User: How does this starting minibinder sit on its target, a bacterial hydrolase?

Target: MNAPRLEESAAGLLVVDVQERFAPVIFEWANLLARVDRLIRFFRLLRAPIGVTEQYPKGLGATVTEIREALGGDAAWTLAKTRFSSAGTPALLQPFRDSGRRQWVLCGIEAHVCVQQTALDLLAEGFEVFLPADAVSSRRAADRNAALDRLARAGAIVSTSESLIFEILRDATHPLFKSASALVKS

Starting design: MSERYEQVLREMEEAYRRVREEFPDYDPDEPPDSEEAEEAAYIAFLYYYFKEAVEEMRREERR

In silico complex, binder last:
């Protein structure tokens, strides 16, 4: 547990609430989309599970088109919820347990609400949680920064999308090295 | 960009207005007692969330 590294065989990606109605009010929205897109495409190359959540899509809209296109139909599950945590009940935890993956990269919004509460619930259930700081956001930078600081103290691993991608690869001989390198060029 | 967040606020305001018309006995100070009341409470919450967000963005633009 102390100083865990992200492993290809153990990793899943959760895309939290990247929805239409949030787009105009989220801090650095365009950057967020680019980094979430990058992670999705990388996890698809790995053929690793990707979960997607939507907070009250009737009122907040669907997952944005850019992210749906990046997913290309490869989401292992999609869940509509009104709870802030994507892991706060046994039913919500079930897809994580069914995946067999013990390491979860959480990206999306809001860092200090749905992402934070999901991260805390997963940590409490014994999962390892990785947070790419460049792929989470809130309407205010201060809220994102506070969430990342709190979650690091709670045992989550705060990193960046590029760092996590190369951490999974380990070295340049990985079969996906060229494809992954192309994804991290922005 | 200000047009986009102003439009979201107008849409949330319209949704909240419809809640008040469809549920005239809705009381935000009472626990919801049905699925319709729970949804109404959440729409009200979202309206105020976006109202505050847009007010902050307006202040930032005036600076």
């Amino acid at each position: 547990m102390n100083a865990p590294r992200l492993e290809e065989s153990a990793a899943g990606l959760l895309v939290v609430d990247v929805q239409e109605r949030f787009a105009p009010v989220i801090f650095e929205w365009a950057n967020l989309l680019a980094r979430v897109d990058r992670l999705i495409r990388f996890f698809r190359l790995l053929r690793a599970p990707i979960g997607v959540t939507e907070q009250y899509p009737k009122g907040l809209g669907a997952t944005v088109t850019e992210i749906r296109e990046a997913l290309g139909g490869d989401a292992a599950w999609t869940l509509a919820k009104t709870r802030f945590s994507s892991a706060g009940t046994p039913a919500l935890l079930q897809p994580f347990r069914d995946s067999g993956r013990r390491q979860w990269v959480l990206c999306g919004i809001e860092a200090h609400v749905c992402v934070q509460q999901t991260a805390l619930d997963l940590l409490a259930e014994g999962f390892e949680v990785f947070l790419p700081a460049d792929a989470v956001s809130s309407r205010r930078a201060a809220d994102r920064n506070a969430a990342l600081d709190r979650l690091a103290r709670a045992g989550a691993i705060v990193s960046t999308s590029e760092s996590l991608i190369f951490e999974i690869l380990r070295d340049a001989t990985h079969p996906l090295f060229k494809s992954a390198s192309a994804l991290v060029k922005s | 960009m200000s047009e986009r967040y102003e439009q979201v606020l107008r849409e949330m305001e319209e949704a909240y207005r419809r809640v008040r018309e469809e549920f005239p006995d809705y009381d935000p100070d009472e626990p919801p007692d049905s699925e319709e009341a729970e949804e109404a409470a959440y729409i009200a919450f979202l309206y105020y969330y976006f109202k505050e967000a847009v007010e902050e963005m307006r202040r930032e633009e005036r600076r």

Expert: Every structure and binding outcome here is computed, not measured. The binder's first helix lies against target Arg21 and Pro24. Its second runs from target Tyr56 and Lys58, past Leu60 and Val25, to Arg139. Each round makes replacements in the current lead, initially this design.

User: What about binder Arg4 to Gln, Glu39 to Met and Tyr42 to Ile?

Expert: Arg4 touches target Pro24, Glu39 engages target Tyr56 and Lys58, and Tyr42 hydrogen-bonds to target Gln55. The variant is expected to be a weaker binder and is dropped. It has no reliable placement; lost polar contacts may contribute.

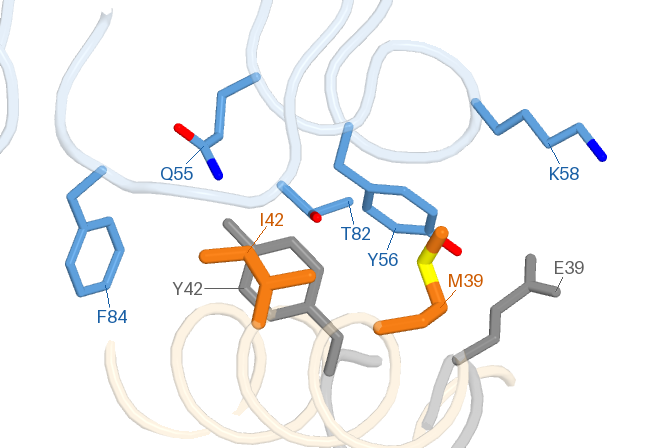
Binder Tyr42 to Ile and Glu39 to Met, old side chains gray and new orange, with target Gln55, Tyr56 and Lys58 in blue. Throughout, dashed lines are the polar contacts of just the one model drawn; the text goes by what most predictions agree on, which may be fewer bonds.

User: And Glu56 to Phe?

Expert: Glu56 forms a salt bridge with target Arg139. The replacement is expected to give a stronger binder, which becomes the current lead. Phe56 rests against target Arg140, plausibly because a ring suits arginine's flat end and hydrocarbon stem.

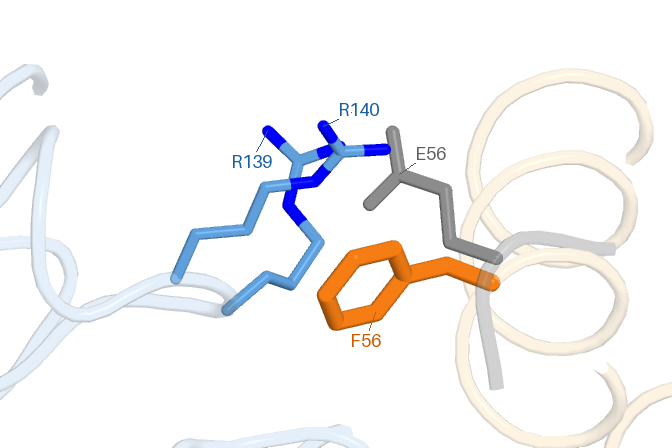
Binder Glu56 to Phe, with target Arg139 and Arg140.

User: What does Glu39 to Gly do?

Expert: Glu39 hydrogen-bonds to target Tyr56 and pairs with target Lys58. A much weaker binder is expected, so Glu39 stays. No dependable pose emerges, probably because glycine removes those side-chain contacts and may loosen the helix.

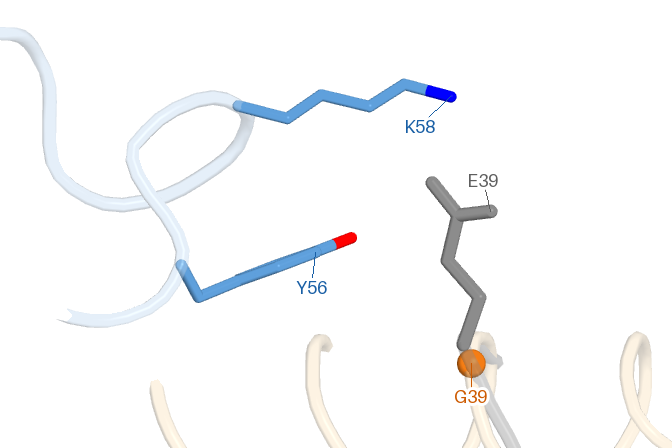
Binder Glu39 to Gly, overlaid on the earlier pose, with target Tyr56 and Lys58.

User: How about Glu11 to Asp?

Expert: Glu11 makes a salt bridge with target Arg21. Expected binding is about the same, and Glu11 remains. Aspartate keeps the bridge, suggesting that either length reaches.

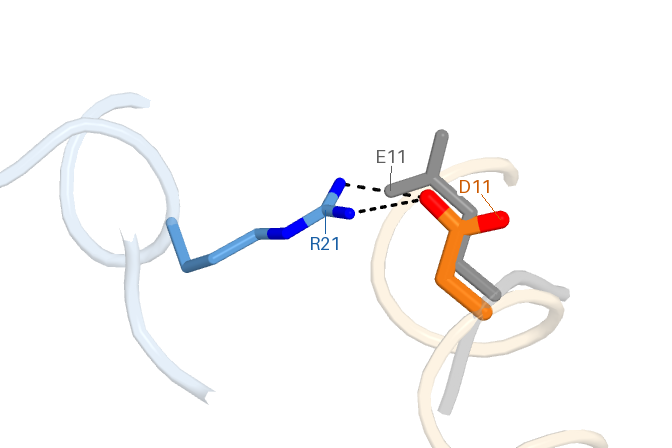
Binder Glu11 to Asp, beside target Arg21.

User: And Glu39 to Asp?

Expert: Glu39 still holds target Tyr56 and Lys58. This version is expected to be a stronger binder and takes over as the current lead. Asp39 preserves those contacts and adds a backbone hydrogen bond with target Tyr56. The shorter acid may draw the helix closer.

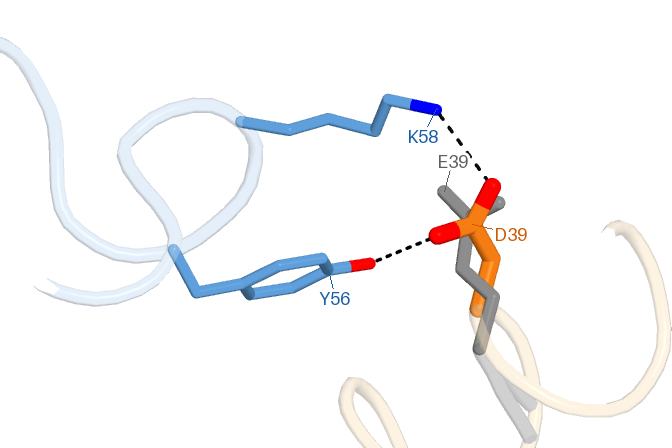
Binder Glu39 to Asp, with target Tyr56 and Lys58.

User: What happens with Ala15 to Phe?

Expert: Ala15 has no consistent target contact. The result is expected to be a far weaker binder and is set aside. Its placement is uncertain, so contacts cannot explain why. Perhaps a purely nonpolar ring suits the nearby polar groups poorly.

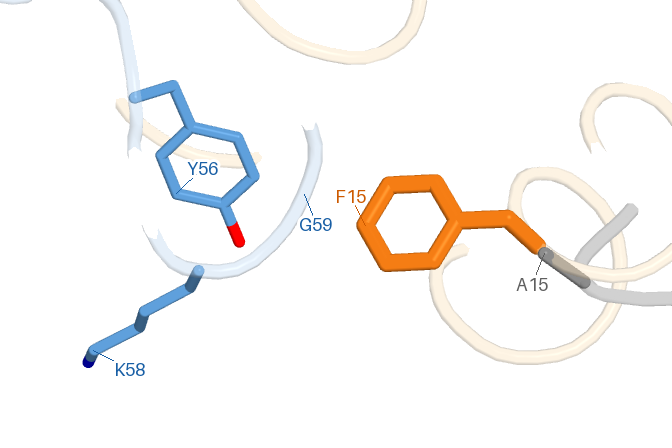
Binder Ala15 to Phe, with target Tyr56, Lys58 and Gly59.

User: And Tyr42 to Met with Phe56 to Trp?

Expert: Tyr42 hydrogen-bonds to target Gln55 and touches target Tyr56 and Thr82; Phe56 meets target Arg140. Predicted binding hardly moves, and the current lead stands. Met42 retains only target Tyr56, while Trp56 keeps target Arg140. The lost hydrogen bond seems dispensable, unless the replacements offset each other.

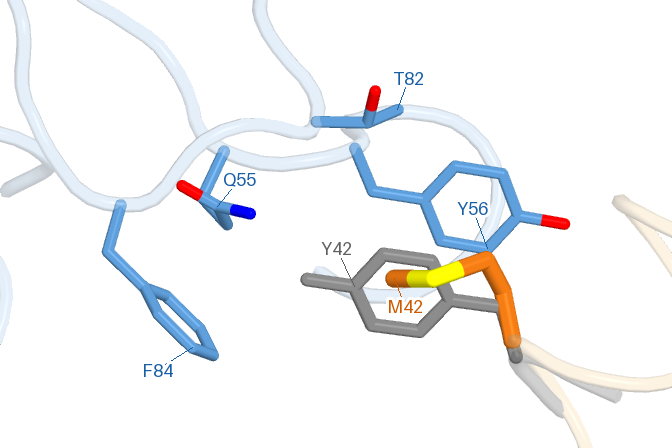
Binder Tyr42 to Met, with target Gln55, Tyr56 and Thr82.

User: What about Glu11 to Tyr with Ile43 to Leu?

Expert: Glu11 pairs with target Arg21, while Ile43 only grazes target Tyr56 and Gly59. Together they are expected to make a stronger binder, and both replacements carry forward. Tyr11 lies against target Arg21 and Pro24, and Leu43 against target Tyr56. Broader packing may outweigh the lost salt bridge, though neither replacement can be credited alone.

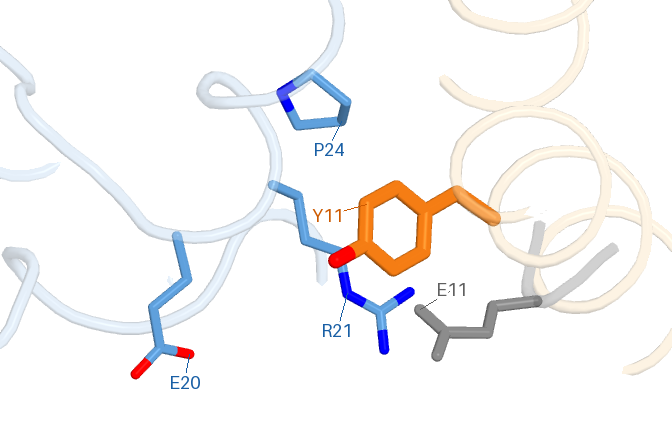
Binder Glu11 to Tyr, with target Glu20, Arg21 and Pro24.

User: How do Tyr42 to Asn and Leu43 to Phe fare?

Expert: Both old residues touch target Tyr56, and Tyr42 also reaches target Gln55 and Thr82. Expected binding is essentially unchanged, so neither replacement is kept. Asn42 touches only target Tyr56, while Phe43 extends to target Lys58 and Gly59. Gains and losses may cancel.

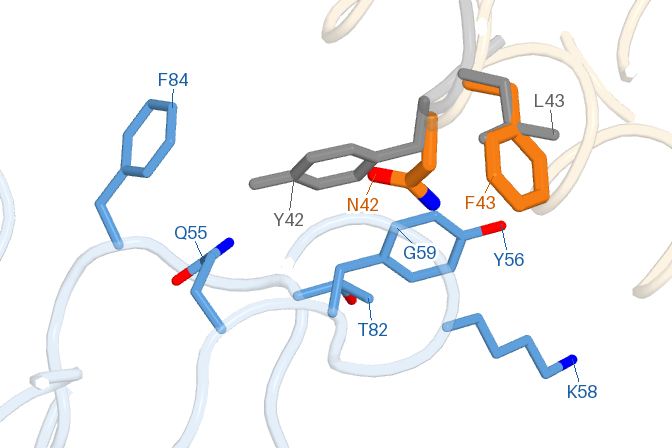
Binder Tyr42 to Asn and Leu43 to Phe, with target Gln55, Tyr56, Lys58 and Gly59.

User: And Tyr11 to Arg with Arg59 to Leu?

Expert: Tyr11 covers target Arg21 and Pro24; Arg59 sits near the similarly charged target Arg140. This round is expected to yield a much weaker binder, leaving the current lead in place. Leu59 makes no lasting contact, and Arg11 brings positive charge beside target Arg21. That new repulsion may outweigh the one removed.

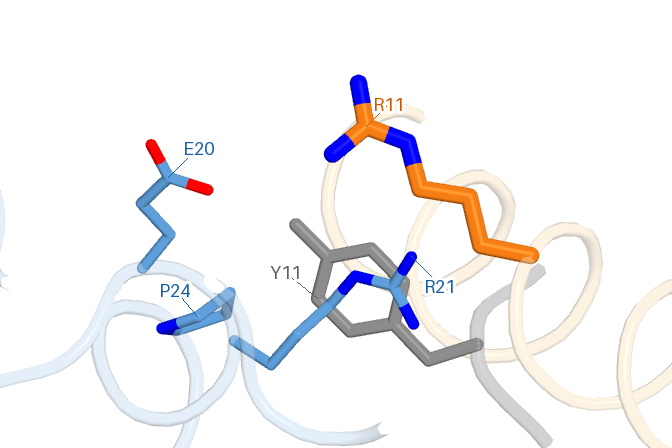
Binder Tyr11 to Arg, with target Arg21 and Pro24.

User: What about Glu14 to Asp with Asp39 to Tyr?

Expert: Glu14 pairs with target Arg21, and Asp39 engages target Tyr56 and Lys58. A far weaker binder is expected, and both replacements are discarded. The pose is unresolved. Losing the acid at 39 would fit the glycine result, but shortening residue 14 could also matter.

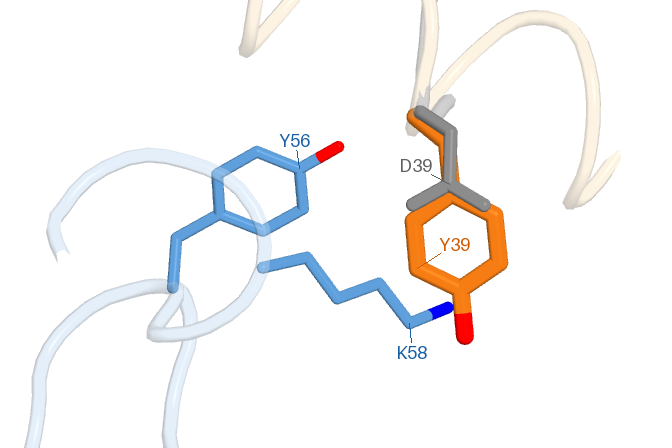
Binder Asp39 to Tyr, overlaid on the earlier pose, with target Tyr56 and Lys58.

User: And Val8 to Ile, Tyr11 to Phe and Phe50 to Ala?

Expert: Val8 touches target Pro24 and Val25, Tyr11 meets target Arg21 and Pro24, and Phe50 brushes target Arg21 and Leu60. The combination is expected to be a much weaker binder and is not kept. No trustworthy pose results. Removing the ring at 50 might leave a cavity, but the effects cannot be separated.

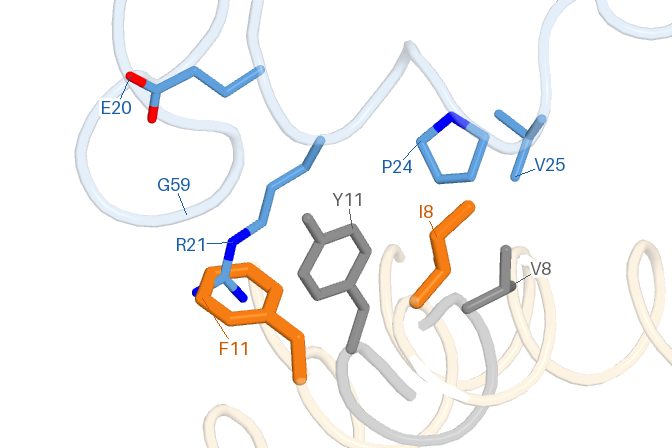
Binder Tyr11 to Phe and Val8 to Ile, overlaid on the earlier pose, with target Arg21, Pro24 and Val25.

User: What follows from Arg4 to Gly, Glu52 to Ala and Ala53 to Leu?

Expert: Arg4 hydrogen-bonds to target Pro24's backbone, Glu52 bridges target Arg139 and Arg140, and Ala53 touches target Val25. The variant is expected to be a far weaker binder, so the current lead holds. The hydrogen bond and salt bridges vanish, while Leu53 contacts target Val25 and Arg139. Packing also thins elsewhere, suggesting that lost polar contacts or added bulk unsettle the fit.

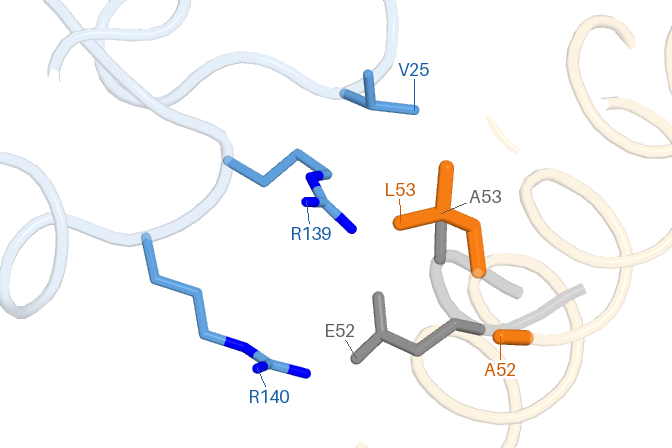
Binder Ala53 to Leu and Glu52 to Ala, with target Val25, Arg139 and Arg140.

User: How about Val8 to Ala, Tyr16 to Arg and Met57 to Ile?

Expert: Val8 rests on target Pro24 and Val25, Tyr16 has no regular contact, and Met57 skims target Pro24. A stronger binder is expected, and all three replacements join the current lead. Ala8 keeps target Pro24, contacts at 16 and 57 are unchanged, and binder Phe50 settles against target Arg21, Val25 and Leu60. A smaller residue 8 may make room, though its effect is not isolated.

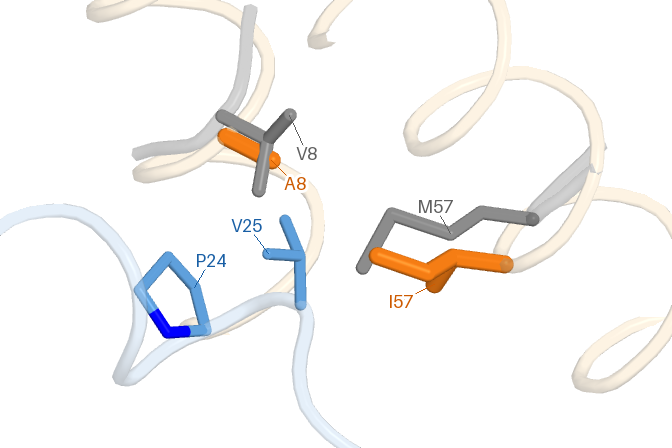
Binder Val8 to Ala and Met57 to Ile, with target Pro24 and Val25.

User: And Arg4 to Asn with Ala15 to Tyr?

Expert: Arg4 touches target Pro24 and bonds to its backbone; Ala15 still lacks a stable contact. The pair is expected to make a stronger binder and is kept. Asn4 retains only the packing. Tyr15 lies against target Gly59 and hydrogen-bonds to its backbone and to target Arg21. The hydroxyl may explain the contrast with phenylalanine, although Asn4 could contribute.

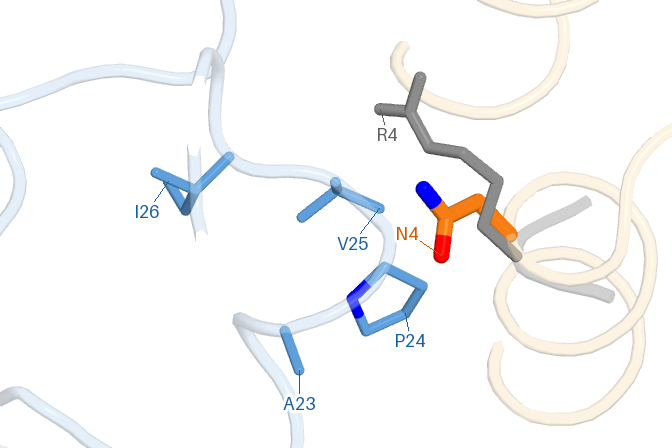
Binder Arg4 to Asn, with target Ala23, Pro24 and Val25.

User: Which design comes out best, and what does this target want?

Expert: That last design is best, and is expected to be a far stronger binder than the start.

Final design: MSENYEQALRYMEEYRRRVREEFPDYDPDEPPDSEEAEDAAYLAFLYYYFKEAVEFIRREERR

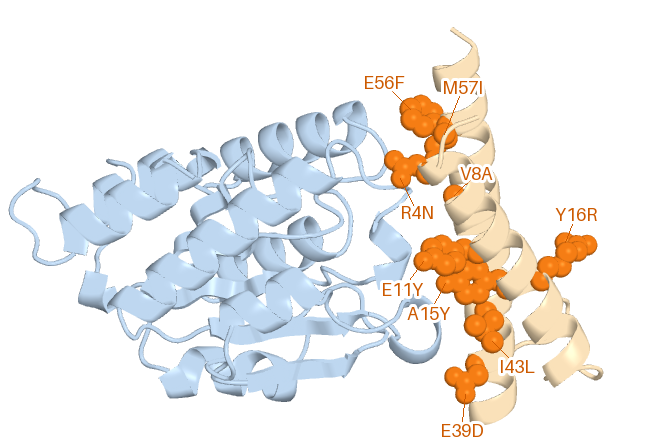
The final complex, with the target pale blue, the binder pale orange and side chains that differ from the start as orange spheres.

The predictions favor acids facing the target's positive residues, most clearly Asp39 beside target Lys58 and Tyr56, and probably Glu52 beside target Arg139 and Arg140. They also favor an aromatic at binder position 56 against target Arg140. Combined replacements support Tyr11 over target Arg21 and Pro24, Tyr15 reaching target Gly59, and Leu43 on target Tyr56.

In the middle, binder Leu46 and Phe50 supply nonpolar packing around target Leu60, and Tyr49 hydrogen-bonds to target Glu110 and Arg139, though none is varied alone. Small residues at binder positions 8 and 53 appear to suit the fit, while 42 seems fairly tolerant. The predictions argue against losing the acid at 39 or placing phenylalanine at 15 and, less directly, against positive charge at 11 or removing the ring at 50.